# Designing a minibinder against an NlpC/P60 protein

The surface covered by this 94-residue minibinder was a patch of loops, strands and helix on an NlpC/P60 domain-containing protein from Bacteroidota. It offered aromatic rings, aliphatic side chains and serines, along with several arginines. All structures, and all verdicts on whether a swap strengthened, weakened or preserved binding, were computed rather than measured.

Target sequence: MGTSNNSDISIHNGITMNPVDRVKDKEAAKINPTEGNTLQKKYASMLGVLPNMLHNFSLYQFIDEWYGVRYRYGGTDKSGIDCSAFVQRLYEQVFGTDVVRTAFEQFQSVDLMKNINNLREGDLVFFRIHRKRISHVGIYLVNNFFVHASLSQGVMISNLNEDYWQRFFAGAGRVMHDNG

Starting binder: MSEYEEILEVFPAEPGANPILNVLPSPEELGVSEEEANKYVDVMREIVKNPEEKKEQLKEVIEKAEKGEELTEEEEILLELGKLMLEEVKEEEQ

Structure prediction before any mutation:
């Protein structure tokens, strides 16, 4: 039974221009079609887009399963997870790709973007707090929304247009698939 | 305004308030082990759940600190989190 209040999605009639799945959907065939339609409607409402804009069903199944999982520094599973381990779990399960462990290493490993208008579903978004190192990472979805494991609220969806995330935004990049 | 007064001003006071501190410094930046860093995470969760109670506790911790009294580990963490929240606010203003 859902007890959560959905995040307020306060965006202008967002038809996103980033409906590209650049990585293979490893588990799309396993999604129950009825469950997929329910998930599409739930997350499309949250993200301010039409349901048919959400093509990667396994991604939103993963997000829904993990939503609200608490933050633990060094954590790697549902008992607690940190921001870069959440990226690892999502990429492993949804995209079949291994990524490196820390946010800083992930930042070093991606093809950094020059123009954030090129963000696509699955791209990594990075933040630098206290002007030292990359200290936080999330996974871009659509319409400036990204999913991440936050300190205070656990796994959640946030928006890049929020003052906090804009202020500390350090870049975005695309994970390169190995042929192995 | 003293640093302690500033800390209290930025500290969340109401249930459901959006937390100011969204990202914890690394264990290296905190000068603690990974296990100890997760005690900071635990206290932060308590702040999110019961901000009014934790703010009152923080007032007591500040009084103890001003008197030179020894703080427990949790009290030290609570005060340090308040300082980090103040740093976040000051960075936003600059």
């Amino acid at each position: 039974m859902g007890t959560s209040n959905n995040s307020d999605i306060s965006i202008h009639n967002g038809i996103t221009m980033n409906p590209v799945d650049r990585v293979k959907d490893k588990e799309a065939a396993k999604i129950n079609p009825t469950e997929g339609n329910t998930l599409q409607k739930k997350y499309a409402s949250m993200l301010g887009v039409l349901p048919n804009m959400l093509h990667n069903f396994s991604l939103y199944q993963f997000i829904d399963e993990w939503y609200g999982v608490r933050y633990r520094y060094g954590g790697t599973d549902k008992s607690g997870i940190d921001c870069s381990a959440f990226v690892q779990r999502l990429y492993e399960q949804v995209f079949g790709t291994d990524v490196v462990r820390t946010a800083f290493e992930q930042f070093q490993s991606v093809d950094l973007m020059k123009n954030i208008n090129n963000l696509r579903e699955g791209d990594l978004v990075f933040f630098r707090i206290h002007r030292k190192r990359i200290s936080h990472v999330g996974i871009y979805l659509v319409n400036n929304f990204f999913v991440h494991a936050s300190l205070s609220q656990g796994v959640m969806i946030s928006n890049l247009n929020e003052d906090y995330w804009q202020r500390f935004f350090a870049g975005a990049g695309r994970v390169m698939h190995d042929n192995g | 305004m003293s640093e302690y007064e500033e800390i209290l001003e930025v500290f969340p006071a109401e249930p459901g308030a959006n937390p100011i501190l969204n990202v914890l410094p690394s264990p290296e930046e905190l000068g603690v082990s990974e296990e100890e860093a997760n005690k900071y995470v635990d206290v932060m969760r308590e702040i999110v759940k019961n901000p009014e109670e934790k703010k009152e506790q923080l007032k007591e911790v500040i009084e103890k600190a001003e008197k030179g009294e020894e703080l427990t580990e949790e009290e030290e963490i609570l005060l340090e989190l308040g300082k980090l929240m103040l740093e976040e606010v000051k960075e936003e203003e600059q």

Initially, a binder loop lay against target Leu151, Ile129 and Trp165, helix 2 covered target Arg70 to Tyr73, and helix 4 reached target Arg167. Each design was made by swapping binder residues in the baseline, the best design so far, and was compared with it.

## Helix 2 and the binding loop

The first design combined E34N and N38S. Both original residues rested on target Tyr73, and binder Asn38 also hydrogen-bonded to its backbone and touched target Arg72. The pair was predicted to be very harmful. No reliable binding pose emerged, perhaps because the shorter side chains loosened the hold on that target loop.

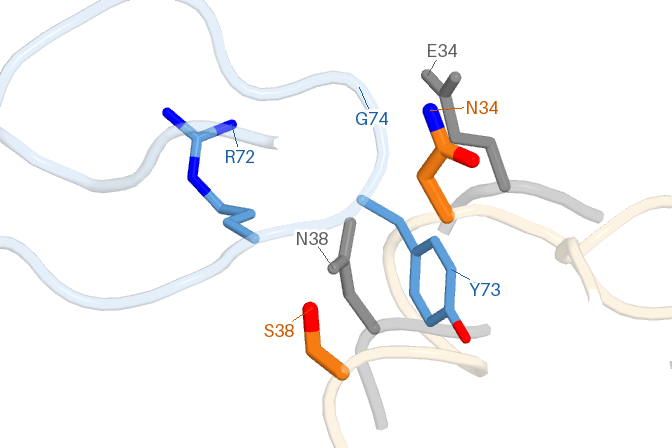
Binder swaps N38S and E34N beside target Arg72, Tyr73 and Gly74, with old side chains gray, new ones orange and target residues blue. In every panel, a dashed line is a polar contact in that particular model; the text follows the consensus of the predictions, so the two can differ.

Next came L21K and N22H. Binder Leu21 had only grazed target Leu151 and Ser152, while Asn22 shared a backbone hydrogen bond with target Leu151 and lay against target Tyr164 and Trp165. Predicted affinity was higher, and both swaps entered the baseline. Binder Lys21 touched target Tyr164 and bonded through its backbone to target Ser152. Binder His22 kept the asparagine's contacts, adding target Met156 and a hydrogen bond to target Ser150. A ring that can both pack and hydrogen-bond plausibly suited this aromatic and polar site, though neither swap was tested alone.

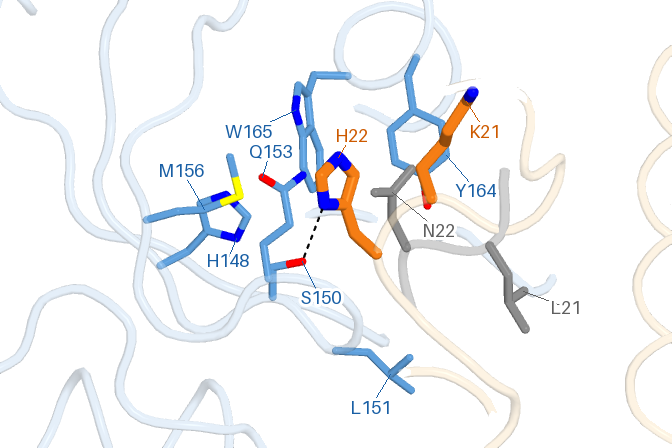
Binder swaps N22H and L21K among target His148, Ser150, Leu151, Gln153, Met156, Tyr164 and Trp165.

A17N changed a loop alanine with no lasting target contact. The calculation favored it, and it was kept. The asparagine made no stable contact either, but binder Lys21 gained a backbone-to-backbone bond with target Ser152, and binder Arg45 traded packing on target Arg70 for Ser152. The effect may have been indirect, through loop shape.

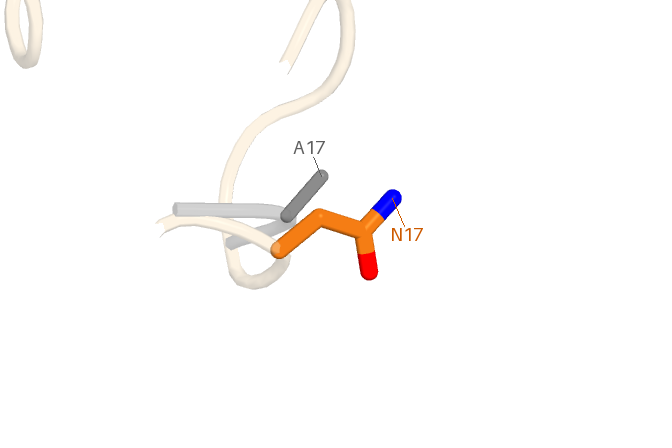
Binder swap A17N, with the old binder laid onto the new pose and no target residue close enough to draw.

E29K and V48I replaced a glutamate that skimmed target Arg133 and a valine resting on target Ser152. This design underperformed badly in silico. Binder Ile48 kept the serine contact, but Lys29 sat against target Arg131, and the binder loop lost hydrogen bonds to target Ser152 and Tyr164. Repulsion between positive charges was a likely contributor.

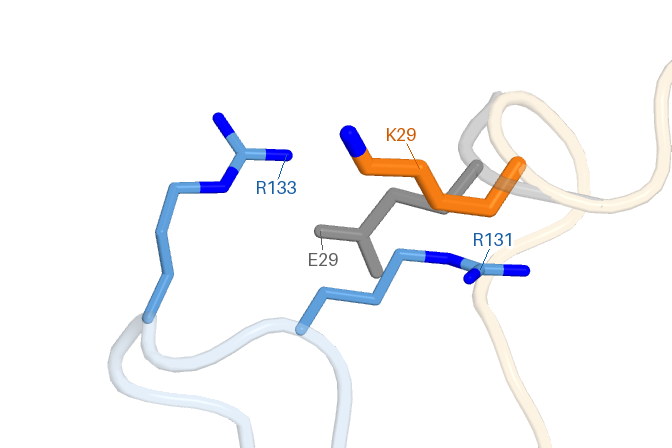
Binder swap E29K near target Arg131 and Arg133.

K21M was paired with E91S. Binder Lys21 had bonded to target Ser152 through its backbone, and Glu91 had brushed target His130 and Arg131. Predicted affinity was lower. The methionine retained those bonds and the serine stayed marginal, but binder His22 lost a backbone bond to target Tyr164, and binder Glu88 left target Phe168. These indirect losses may explain the decline.

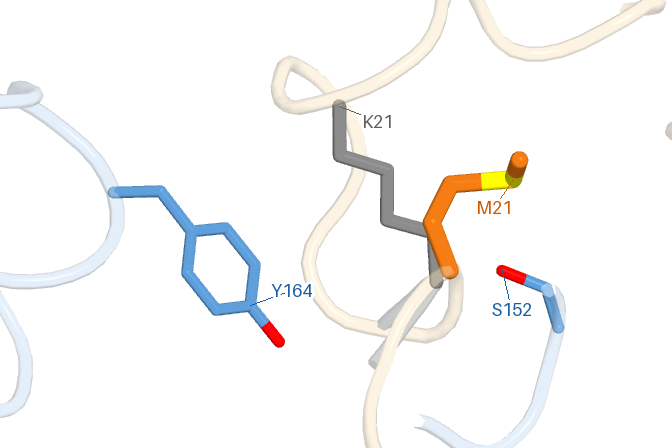
Binder swap K21M beside target Ser152 and Tyr164.

V23T put a hydroxyl in place of a methyl on a valine nestled against target Ile129, Ser135 and His136. The swap was expected to hurt. Threonine lost the Ser135 contact without gaining a hydrogen bond, and neighbouring backbone bonds to target Ser152 and Tyr164 disappeared. Enclosing a hydroxyl without a partner probably carried a cost.

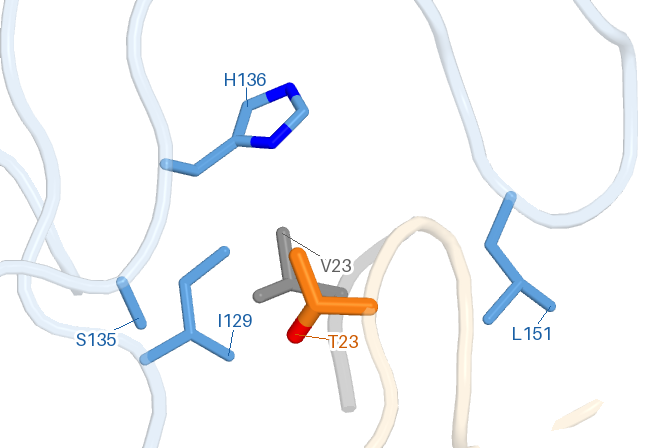
Binder swap V23T among target Ile129, Ser135, His136 and Leu151.

L24Q and N38V altered two residues hydrogen-bonded to target Tyr73, with the leucine also touching target Leu151 and the asparagine holding target Arg72. The calculation strongly disfavored the pair and found no dependable pose. Valine's side chain cannot hydrogen-bond, and glutamine is a polar substitute for leucine, so either could have been responsible.

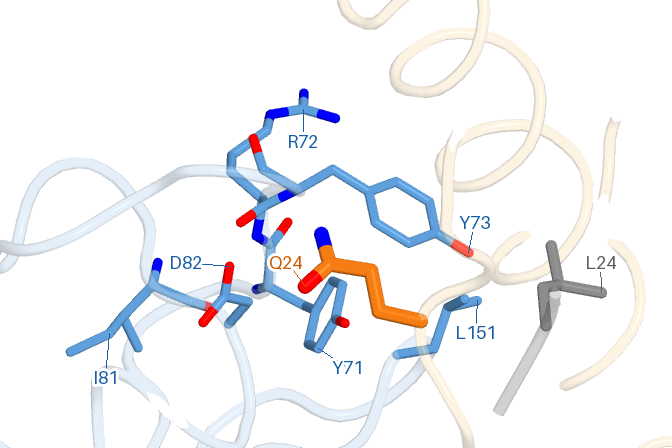
Binder swap L24Q, laid onto the earlier pose, with target Tyr71, Arg72, Tyr73, Ile81, Asp82 and Leu151.

## The loop and helix 4

Another design combined E14D, I20F, V23T and E92Q. Binder Glu14 had no regular partner, Ile20 grazed target Tyr164, Val23 sat against target Ile129, Ser135 and His136, and binder Glu92 formed a salt bridge with target Arg167. The combination outperformed the baseline in silico and replaced it.

Binder Phe20 now lay on target Ile129 and His130, and binder Thr23 kept the valine's packing while hydrogen-bonding to the backbone of target Ser135. Binder Asp14 remained free, Gln92 gave up the salt bridge, and Arg45 gained bonds to the backbones of target Tyr71 and Leu151. V23T had been disfavored alone, so context mattered. Perhaps the phenylalanine seated the loop where the hydroxyl could find a partner, but no single swap could be credited.

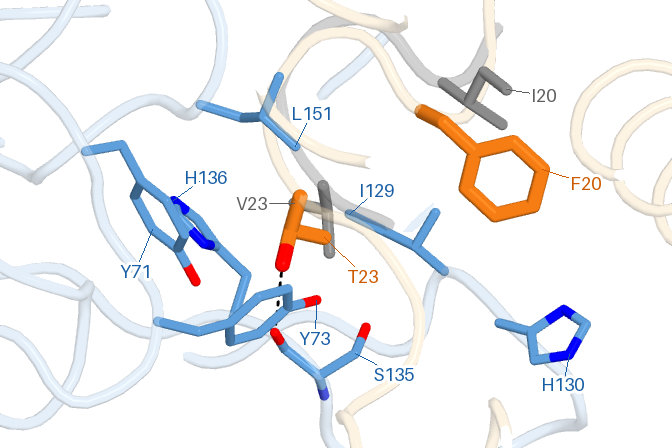
Binder swaps V23T and I20F with target Tyr71, Tyr73, Ile129, His130, Ser135, His136 and Leu151.

E76K reversed a charge on helix 4 at a position without steady target contact. It was predicted to be harmless, and the baseline stood. The lysine also found no partner, which probably explained the indifference.

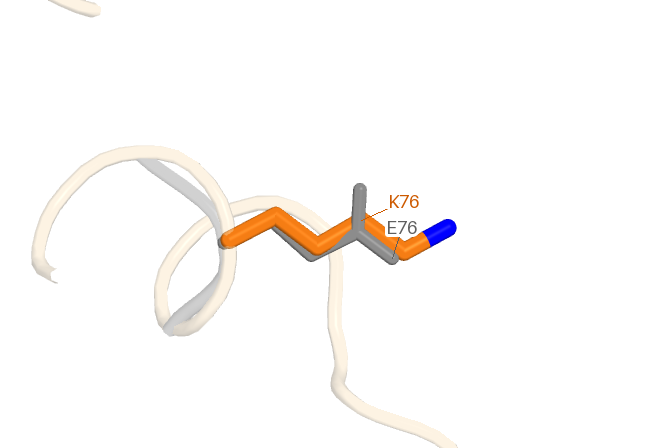
Binder swap E76K, with no target residue near enough to draw.

P27L, E29K, V48W and E91Q came together. The proline had touched target Tyr73 and the valine target Ser152, while binder Glu29 formed a salt bridge with target Arg133 and binder Glu91 bonded to the backbone of target Arg131. The set was disfavored by the calculation. Binder Leu27, Trp48 and Gln91 kept their predecessors' partners, but Lys29 disengaged and Phe20 left target Ile129. Losing the salt bridge and some loop packing may have outweighed new contacts with target Arg167 and Phe168.

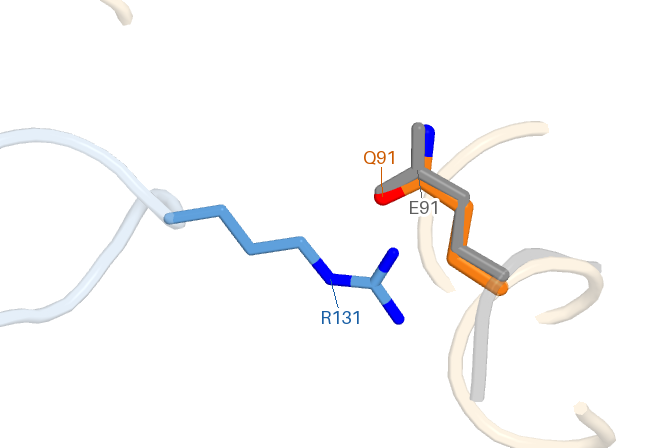
Binder swap E91Q beside target Arg131, with the old binder laid onto the new pose.

A13P and G16E changed loop residues that had no persistent contact with the target. Predicted affinity was about the same, and neither was kept. Both new residues stayed unengaged, while helix 4 exchanged a salt bridge to target Arg131 for one to target Arg167, possibly an even trade.

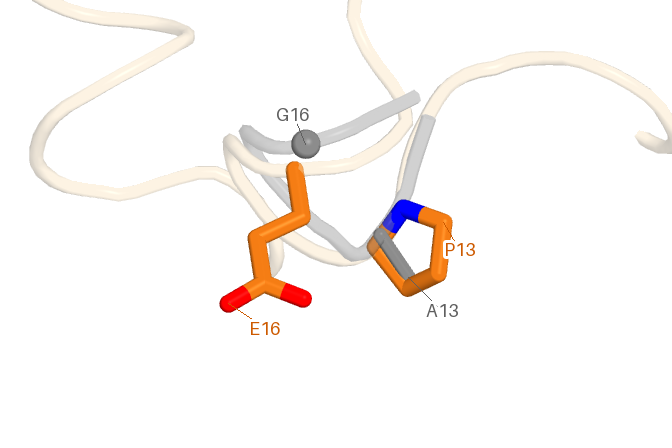
Binder swaps G16E and A13P, with no target residue within drawing range.

## Around target Tyr73 and Leu151

H22G, N38K, M44F and Q92I were made at once. Binder His22 had bonded to target Ser150 and Leu151 amid aromatic rings, and binder Asn38 had held target Arg72 and Tyr73. The methionine touched target Leu151, and the glutamine skimmed target Arg167 and Phe168. These swaps were expected to hurt greatly. The binder could not be placed with confidence, plausibly because two hydrogen-bonding side chains vanished together.

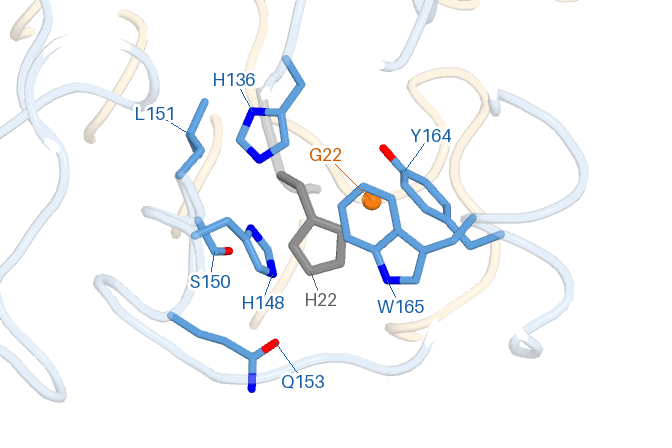
Binder swap H22G, laid onto the earlier pose, with target His136, His148, Ser150, Leu151, Gln153, Tyr164 and Trp165.

P27T, E34I, A37R and N38R all replaced residues touching target Tyr73, the glutamate only lightly. Predicted affinity was far lower, with no trustworthy pose. Bulky arginines may have crowded the tyrosine and repelled target Arg72.

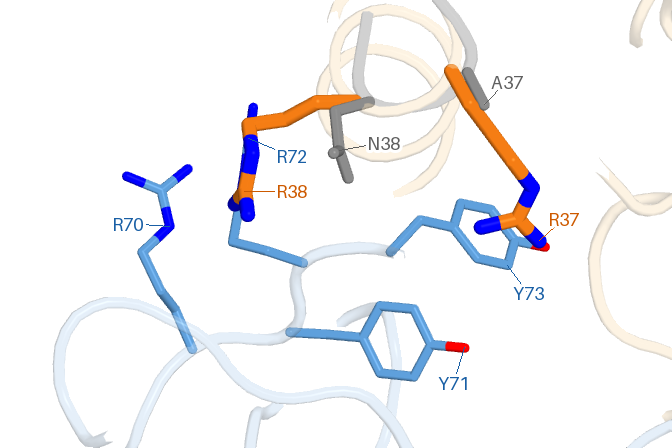
Binder swaps N38R and A37R, laid onto the earlier pose, with target Arg70, Tyr71, Arg72 and Tyr73.

K21F and E34L replaced a lysine contacting target Ser152 and Tyr164 and a glutamate at the fringe of target Tyr73 and Gly74. The design was heavily disfavored by the calculation. Binder Leu34 settled on target Tyr73, and binder Phe21 kept its backbone bonds but not the packing on target Tyr164. Binder Phe20 and His22 lost packing too, suggesting a disturbed loop.

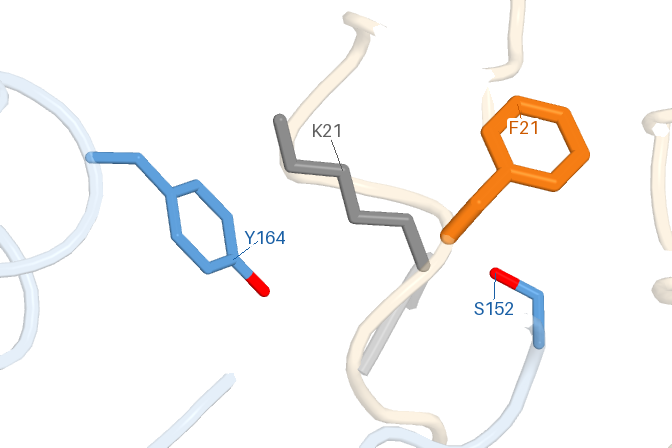
Binder swap K21F beside target Ser152 and Tyr164.

K21M, H22V, E34K and V41L changed the same lysine and glutamate, the histidine bonded to target Ser150 and Leu151, and a valine against target Tyr71, Tyr73 and Leu151. Together they were predicted to be very harmful. The pose shifted: binder Leu41 and Lys34 made contact, but Met21 lost its bonds to target Ser152, and binder Val22 merely brushed target Tyr164. Binder Phe20 also lost its partners, so the loop had probably come unseated.

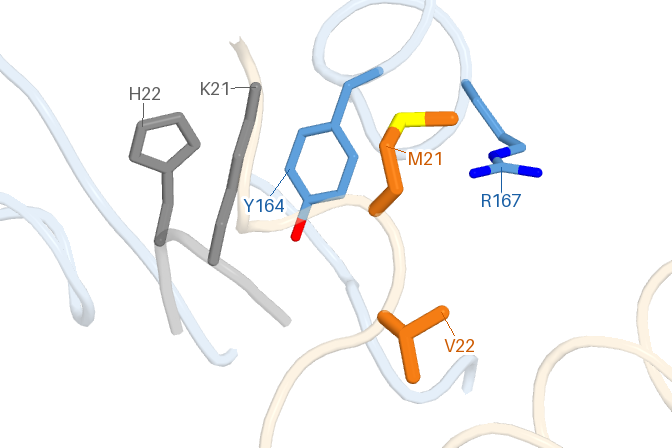
Binder swaps H22V and K21M near target Tyr164 and Arg167, with the old binder laid onto the new pose.

## The helices and the loop between them

M85F enlarged a helix 4 residue lacking regular target contact. It performed much like the baseline in silico and was not retained. The ring likewise stayed off the target, presumably leaving little to gain or lose.

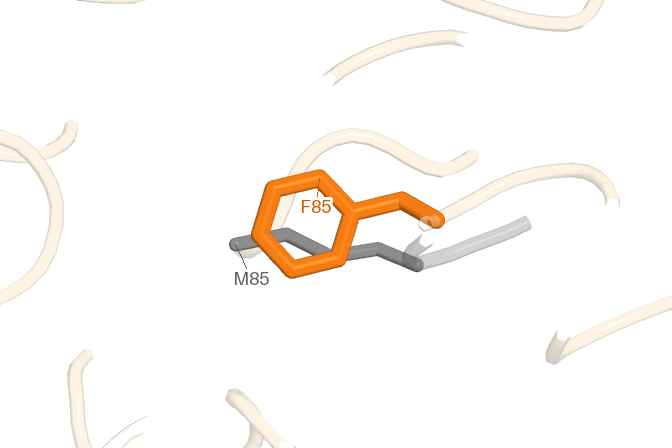
Binder swap M85F, with no target residue close enough to show.

G16S, L24K, N38D and Q92M followed. The glycine had been free and the glutamine marginal, whereas the leucine touched target Tyr73 and Leu151 and the asparagine bonded to the tyrosine's backbone. Predicted affinity fell sharply, and no credible pose remained. Lysine put charge into a hydrophobic contact, and aspartate lacks asparagine's hydrogen-bond donor; either might have been costly.

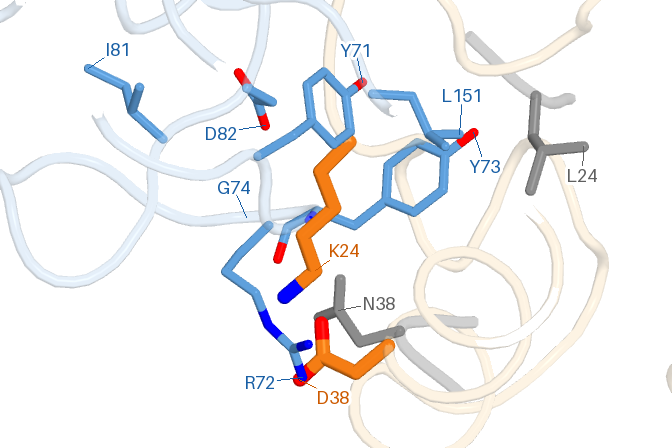
Binder swaps N38D and L24K, laid onto the earlier pose, with target Tyr71, Arg72, Tyr73, Gly74, Ile81, Asp82 and Leu151.

E9K reversed a charge on helix 1, where the glutamate had no stable target partner. It was expected neither to help nor to hurt, and was left out. The lysine stayed unengaged, and new contacts elsewhere with target Arg167 and Phe168 apparently added little.

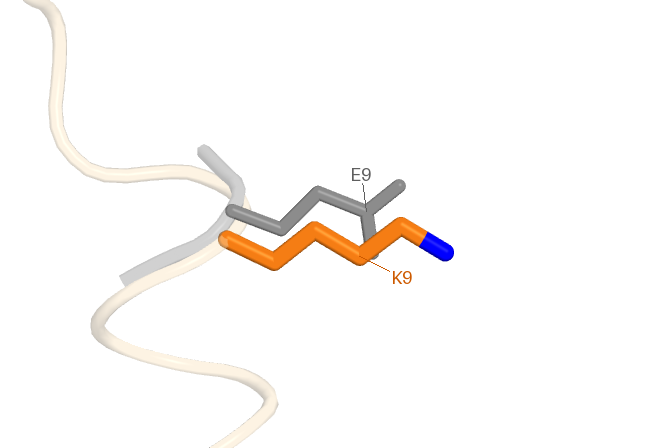
Binder swap E9K, with no target residue near enough to show.

## The whole interface

The best design carried E14D, A17N, I20F, L21K, N22H, V23T and E92Q. It far outperformed the start in silico, and its interface was predicted with confidence.

Final binder: MSEYEEILEVFPADPGNNPFKHTLPSPEELGVSEEEANKYVDVMREIVKNPEEKKEQLKEVIEKAEKGEELTEEEEILLELGKLMLEEVKEQEQ

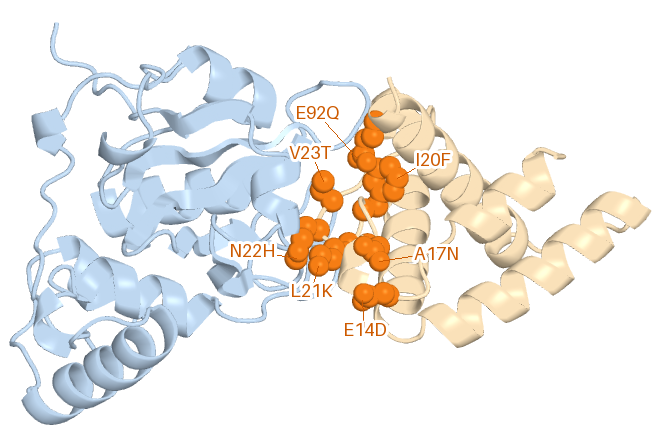
The final complex, with the target pale blue, the binder pale orange and side chains that differ from the start as orange spheres.

The predictions favored a binder loop whose backbone paired with target Leu151 and Ser152. Its best version had an aromatic ring at position 20 against target Ile129 and His130, lysine at 21 along target Tyr164, histidine at 22 bonded to target Ser150, and hydrophobic leucine at 24. Threonine at 23 was favored only in a combination where its hydroxyl found a partner.

On helix 2, the predictions favored keeping binder Asn38 at the backbone of target Tyr73, with compact nonpolar residues around that tyrosine. Every design replacing this asparagine lacked a reliable pose, although each carried other swaps. Binder Glu29 and Asp42 complemented target Arg133 and Arg72.

With the same caution about combined swaps, the calculations argued against positive charge at binder positions 29, 37 and 38, polar residues at 24, hydrophobic replacements at 21, and removing the histidine at 22. Swaps away from the interface mostly left predicted affinity unchanged, with A17N, near the binding segment of the loop, the exception.